Interviewer: The target is a sulfhydryl oxidase from Ascomycota: MITKETVDISAEDKKDTPVSGNMSKNSCRVCVSFKKWMQNQNNSLFDKEKTSNLDNIDLTNCPPDSELLGRSTWTFLHTMAANYPELATAKEQVEMQEFLRVFAKHYPCFYCARDFREWMSRKENQVKANGREDLSLWICQAHNEVNRKLGKPIFDCFKWKERWREGWKDGSCE

The starting nanobody, numbered sequentially along its chain, is: QVQLVESGGGLVQPGRSLRLSCAASGYTLSGAYVAWYRQAPGKQRELVASINGYDYGQYADSVKGRFTISRDNGKNTVYLQMNSLKPEDTAVYYCNVFTPNYWGQGTQVTVSS

Modelled complex:
């Protein structure tokens, strides 16, 4: 059942998941922002100066957090859809549907992956892989569901082609 | 059997308003992504407005500020309110449920002085 509330990805929530093994908050760096992950690692007030500088840390050569992984993932998915065939063959449609199903299984944030699979399982949200426009609109709807849950601005799906395939008409991408 | 039936089209003068309706039978529109497309003679069909399952509407630039999409779950119907109509809005307007891919028969809108 898909809930209307934002899923809490704290360490306490991981204990209630069906995932077996030693999945702990300390092993899921990609489940939270780096700032929040570092706050969860600090049990002492002695290291106050390091925590106050979290916004200034250069993380370009470090394991990704949920924000970097999310941005990179959506960039890939939107770009993939924008380069999909204008009209897809039956074989191409089956392959794309399977790719997205398996992708949703293996996304490394457990709660994110579970929520995405649940959203995709609803009849009104099944993958639409007939062609480039339909797939691009579908990816945009999926992205906006995540944005809604996170309280982020909704992307204008009418602009998918300008944003991900052709560039803005004002020439700013040239 | 799923049917989408558009109504409310007609011949109007520039600057006037029309309200299109898309009534569904055999399918519940609540929670669905529903869109209005239009096709002018000799042109490809274009997306005009959409409403998602949370009632957020989005619009093509050519109609922003003039058209409003809305949903009435009690009547299982989606509406397109079209204000300040222009001759360039002349087209057959189609209602679409995005997934599964259901289409109506279309309703003609003609804007002529």
């Amino acid at each position: 059942m898909i809930t209307k509330e934002t899923v809490d990805i704290s360490a306490e929530d991981k204990k209630d998941t069906p995932v077996s093994g030693n999945m702990s908050k300390n092993s899921c760096r990609v489940c939270v922002s780096f700032k929040k992950w570092m706050q969860n690692q600090n049990n002492s007030l002695f290291d106050k100066e390091k925590t106050s500088n979290l916004d200034n840390i250069d993380l370009t050569n470090c394991p990704p957090d949920s924000e970097l992984l999310g941005r990179s993932t959506w960039t890939f998915l939107h770009t993939m859809a924008a380069n999909y065939p204008e009209l897809a063959t039956a074989k191409e449609q089956v392959e794309m549907q399977e790719f997205l199903r398996v992708f949703a299984k293996h996304y490394p944030c457990f709660y994110c992956a579970r929520d995405f699979r649940e959203w995709m399982s609803r009849k009104e949200n099944q993958v639409k892989a007939n062609g480039r426009e339909d797939l691009s609109l579908w990816i945009c709807q999926a992205h906006n569901e995540v944005n809604r849950k996170l309280g982020k601005p909704i992307f204008d799906c009418f602009k998918w082609k300008e944003r991900w395939r052709e560039g803005w008409k004002d020439g700013s991408c040239e | 059997q799923v049917q989408l039936v558009e109504s409310g089209g007609g011949l109007v003068q520039p600057g006037r308003s029309l309200r299109l309706s898309c009534a569904a039978s055999g399918y519940t529109l609540s929670g669905a992504y529903v869109a209005w497309y239009r096709q002018a003679p000799g042109k490809q069909r274009e997306l005009v407005a959409s409403i998602n399952g949370y009632d957020y509407g989005q619009y093509a630039d050519s109609v922003k500020g003039r058209f409003t999409i809305s949903r009435d779950n009690g009547k299982n119907t989606v509406y397109l309110q079209m204000n300040s109509l222009k001759p360039e809005d002349t087209a057959v307007y189609y209602c679409n449920v995005f997934t599964p891919n259901y289409w109506g028969q279309g309703t003609q809108v003609t804007v002529s002085s």

Designer: Every structure, and every gain or loss in binding, is a computed estimate rather than a measurement.

Interviewer: What do Y33→M, T99→S and N101→D do to the nanobody?

Designer: Their predicted effect is negative. Originally, binder Y33 in CDR1 rests against target Q141, while in CDR3, T99 lies against target E124 and Q126 and N101 hydrogen-bonds to target K128. The variant has no reliable pose to explain the loss, and the starting design remains the reference.

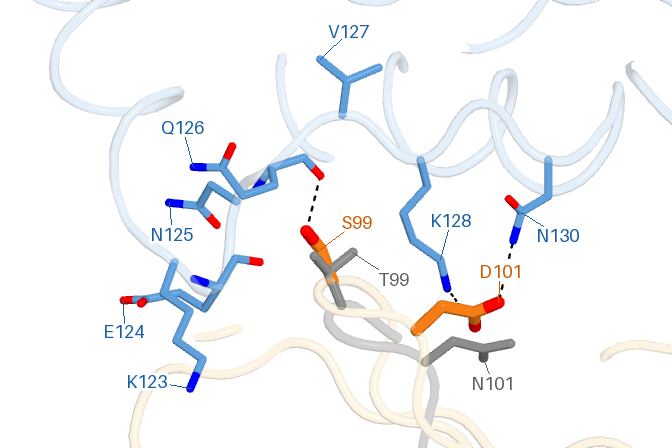
T99→S and N101→D near target Q126 and K128, with old side chains gray, new ones orange and target residues blue. Each close-up shows one of several predicted models, with close polar atoms joined by dashes; a bond that most other predictions lack is treated as absent in the text.

Interviewer: And G31→H, Y59→F and F98→L?

Designer: Computed binding goes down, and the placement becomes uncertain. Binder G31 and Y59 only graze the target, but F98 in CDR3 nestles among target K128, D134, L137 and W138. Leucine may fill that space less well, though any of the mutations could be responsible.

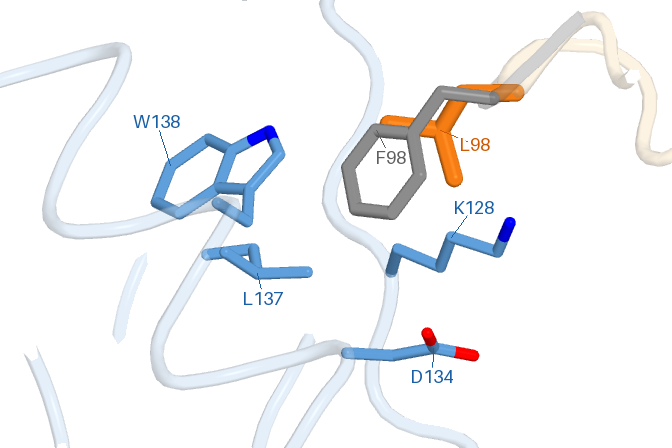
F98→L overlaid on the reference pose, with target K128, D134, L137 and W138.

Interviewer: What about T28→D with T99→S and N101→D?

Designer: This is predicted to be beneficial, and it becomes the reference. Binder S99 hydrogen-bonds to the backbone of target Q126 and rests against target K128, while binder D101 turns the hydrogen bond with that lysine into a salt bridge. Binder position 28 makes no lasting contact before or after. The same CDR3 pair loses alongside Y33→M, so its company evidently matters.

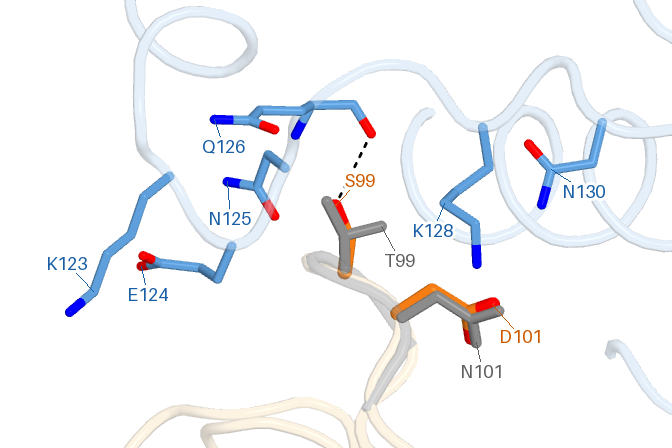
T99→S and N101→D with target E124, Q126 and K128.

Interviewer: How do Y27→L, Y59→L and F98→S fare?

Designer: They are predicted to weaken binding sharply, leaving no dependable pose. Both binder tyrosines make only glancing contacts, but a small, polar serine at binder position 98 would give up the ring that meets target L137 and W138.

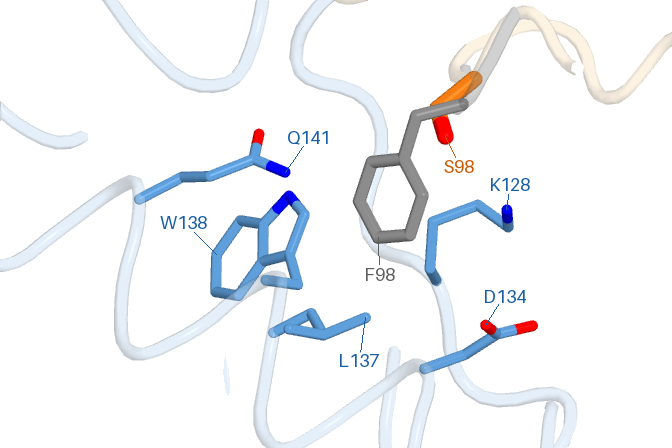
F98→S overlaid on the reference pose, with target K128, L137 and W138.

Interviewer: And Y27→F, S50→D and Y59→H?

Designer: The predicted effect is strongly negative, with no settled pose. Binder S50 in CDR2 lies against target F158, and a charge beside that nonpolar ring could be costly. The tyrosine replacements may also contribute.

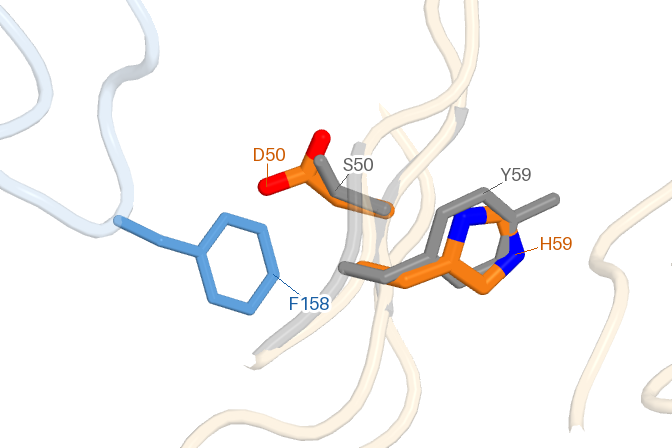
S50→D and Y59→H overlaid on the reference pose, beside target F158.

Interviewer: What does Y59→L do alone?

Designer: Computed binding falls steeply, and the nanobody cannot be placed with confidence. Binder Y59 only brushes target F158, so its contacts don't explain this; perhaps the ring supports the nanobody's own structure around CDR2. This mutation could account for the earlier loss with Y27→L and F98→S.

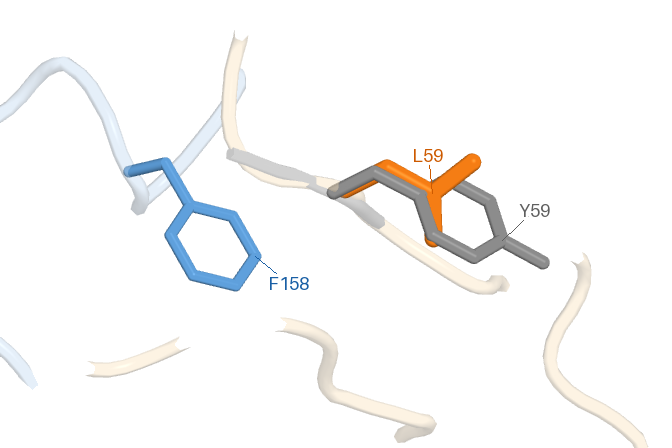
Y59→L beside target F158.

Interviewer: And G31→K by itself?

Designer: It is predicted to be highly deleterious. Binder G31 in CDR1 just reaches target E124, so lysine might seem a natural partner, yet no credible pose emerges. The loop may need glycine's small size or backbone freedom.

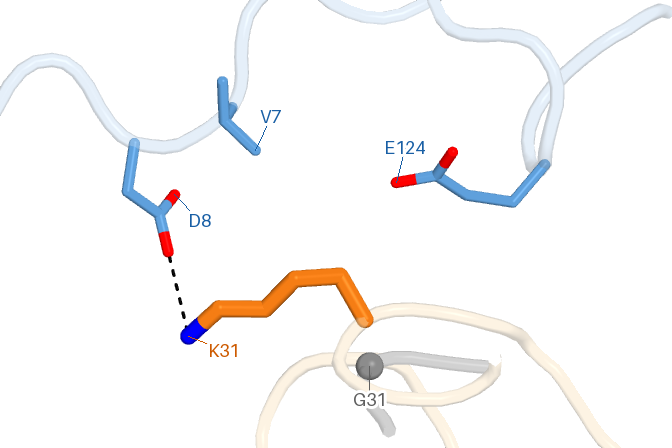
G31→K with target V7, D8 and E124.

Interviewer: What happens with S50→L?

Designer: It is predicted to strengthen binding, and the reference now carries it. Where serine sits against target F158, leucine makes only light contact with that ring and target Q141, and binder S99 loses its contact with target K128. The contacts don't explain the gain, though a nonpolar side chain plausibly suits the surroundings.

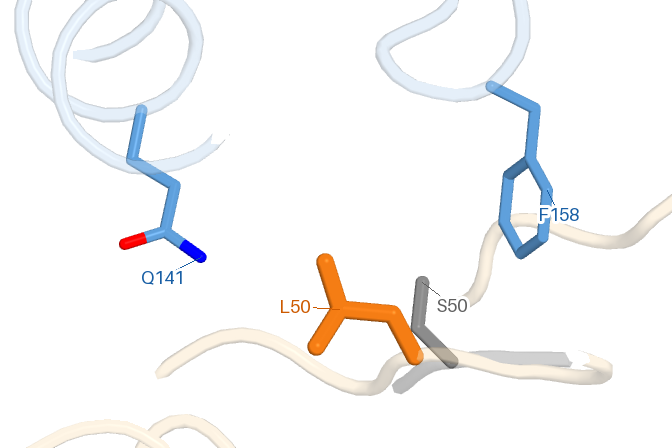
S50→L with target Q141 and F158.

Interviewer: How about Y54→F, F98→Q and P100→Q?

Designer: Computed binding drops heavily, and the pose is unresolved. Binder Y54 in CDR2 hydrogen-bonds to target R148, which phenylalanine's side chain cannot do. The glutamines also remove the aromatic ring at binder position 98 and a proline that may stiffen CDR3.

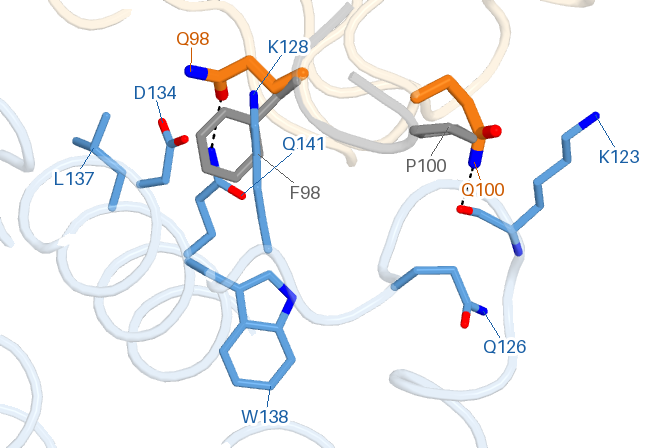
F98→Q and P100→Q with target K123, K128, L137 and W138.

Interviewer: And Y54→L, Y56→R and S99→V?

Designer: Together they are predicted to be very deleterious, with no trustworthy pose. Leucine cannot keep the hydrogen bond to target R148, arginine puts a charge where binder Y56 leans on target I154, and valine lacks a hydroxyl to offer the backbone of target Q126.

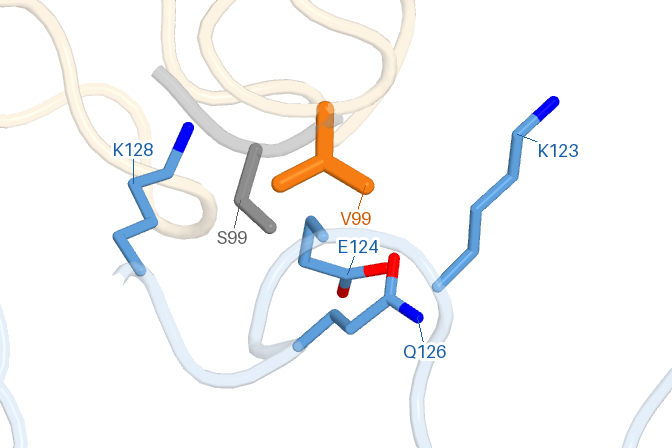
S99→V with target E124, Q126 and K128.

Interviewer: What about Y54→W, Y59→Q and F98→N?

Designer: The predicted effect is large and negative, and the binding position is unclear. Tryptophan changes the shape facing target R148, asparagine offers little to target L137 and W138, and losing binder Y59 may be enough in itself.

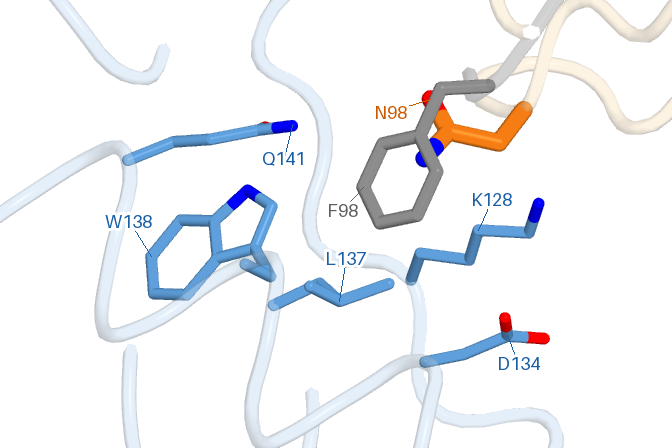
F98→N overlaid on the reference pose, with target K128, L137 and W138.

Interviewer: Suppose the mutations are Y27→H, Y56→K and S99→R.

Designer: Computed binding goes far down, without a convincing pose. In the reference, binder Y27 rests on target K123 and binder Y56 on target I154. Both lose their tyrosine rings, and arginine at binder position 99 brings bulk and positive charge near target K128, which may be unwelcome.

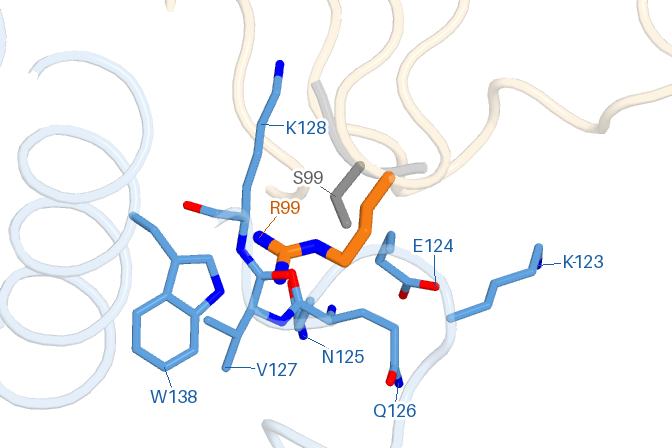
S99→R overlaid on the reference pose, with target K123, Q126 and K128.

Interviewer: And Q58→E, F98→Y and D101→W?

Designer: They are predicted to weaken binding greatly, and the pose is in doubt. Binder Q58 in CDR2 hydrogen-bonds to the backbone of target F155 and C157; glutamate cannot donate such bonds and would sit near acidic target D156. Tryptophan forfeits the salt bridge to target K128, so the added hydroxyl at binder position 98 cannot be judged separately.

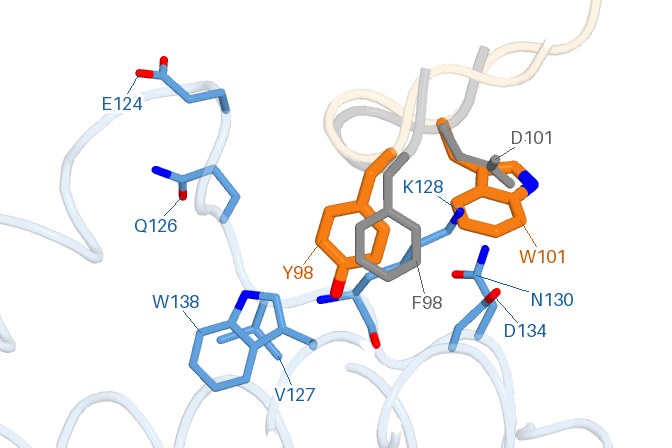
F98→Y and D101→W overlaid on the reference pose, with target K128, D134 and W138.

Interviewer: How do Y33→M, L50→F and N52→D fare?

Designer: Computed binding goes up substantially, making this the reference. Binder F50 sits snugly against target Q141, C157 and F158, and binder D52 forms a salt bridge with target R148, where asparagine has no stable contact. Binder Y54 shifts its hydrogen bond from that arginine to target E145. Binder M33 keeps tyrosine's contact with target Q141, while binder F98 loses its own. Fuller packing and the new charge pair probably help, but no variant separates them.

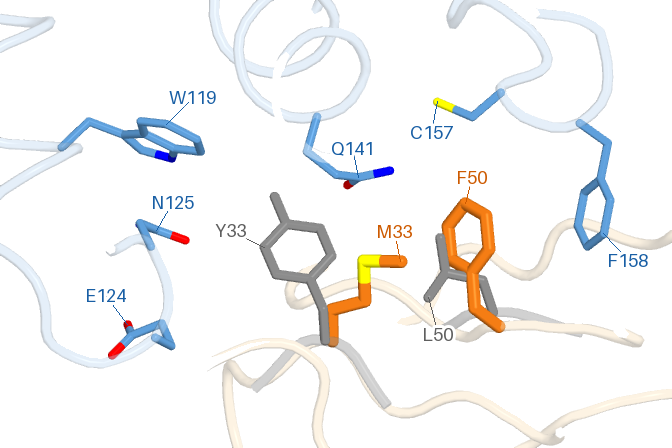
L50→F and Y33→M with target Q141, C157 and F158.

Interviewer: What about F50→I, F98→L and S99→A?

Designer: The predicted effect is markedly negative. Binder I50 keeps target F158 and reaches L137, but leaves Q141 and C157. Binder L98 retains its packing and backbone hydrogen bond with target K128, yet loses D134, L137 and W138. Binder A99 drops the hydrogen bond to target Q126. The smaller side chains seem to leave the interface underfilled.

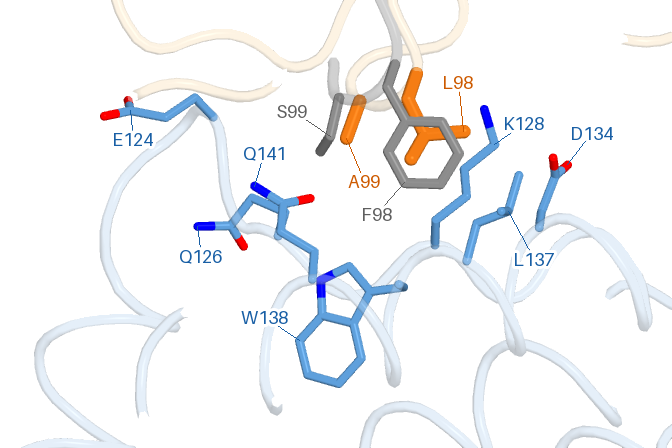
F98→L and S99→A with target Q126, K128, L137 and W138.

Interviewer: And A32→V, Y54→R and F98→L?

Designer: These are predicted to be strongly deleterious, with no reliable placement. Valine enlarges a CDR1 residue that skims target E124. Arginine at binder position 54 could pair with target E145 but might repel target R148, and leucine again removes the ring beside target W138.

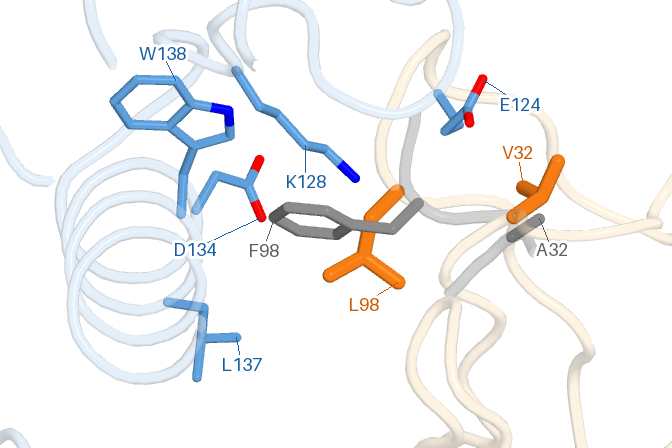
F98→L and A32→V with target E124, L137 and W138.

Interviewer: What do Q58→R, Y59→L and F98→E do?

Designer: Computed binding falls a long way, and no clear pose remains. Arginine may not reproduce glutamine's hydrogen bonds to the target backbone, and glutamate puts a negative charge by target D134 and L137. Y59→L, already very costly alone, could suffice.

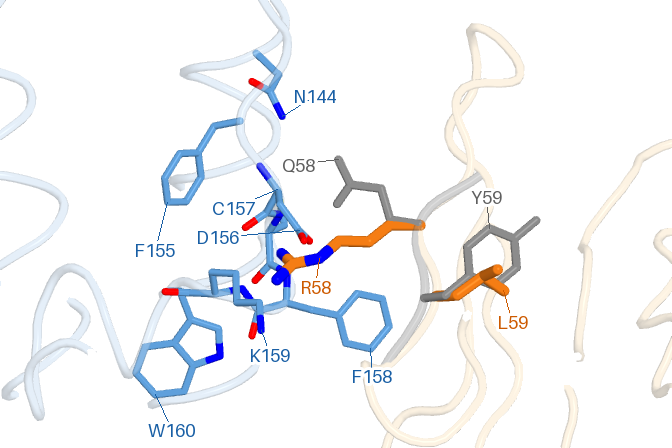
Q58→R and Y59→L overlaid on the reference pose, with target F155, C157 and F158.

Interviewer: Which design comes out best overall?

Designer: The one carrying T28→D, Y33→M, S50→F, N52→D, T99→S and N101→D. It has a confidently modelled interface and far stronger predicted binding than the start. Its sequence is: QVQLVESGGGLVQPGRSLRLSCAASGYDLSGAMVAWYRQAPGKQRELVAFIDGYDYGQYADSVKGRFTISRDNGKNTVYLQMNSLKPEDTAVYYCNVFSPDYWGQGTQVTVSS

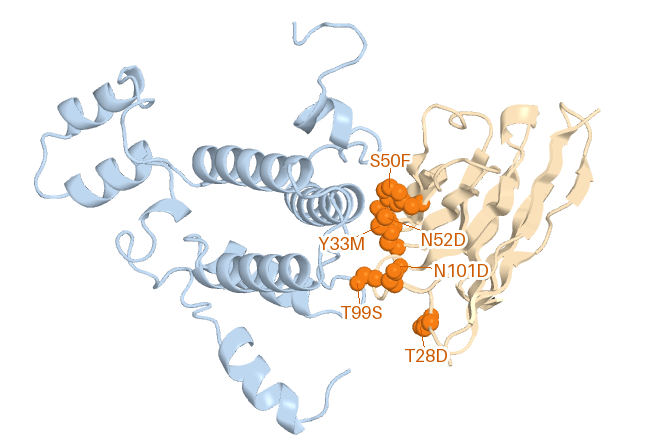
The final complex, with the target pale blue, the binder pale orange and side chains that differ from the start as orange spheres.

Interviewer: So what does this target want from a binder?

Designer: The predictions favor phenylalanine at binder position 50, against target F158, and at 98, against target L137 and W138, with binder L47 packing on both patches. They favor acidic residues at binder positions 52 and 101, facing target R148 and K128, while binder D61 and K64 pair with target K159 and D156. Hydrogen bonds come from binder Y54 to target E145, and from binder Q58 and S99 to the target backbone.

They argue against Y59→L and G31→K, each damaging alone despite little target contact. Replacing binder F98, Y54, Y56 or Q58, shrinking F50, or putting a charge at position 50 also looks unfavorable, though that evidence comes only from combined mutations.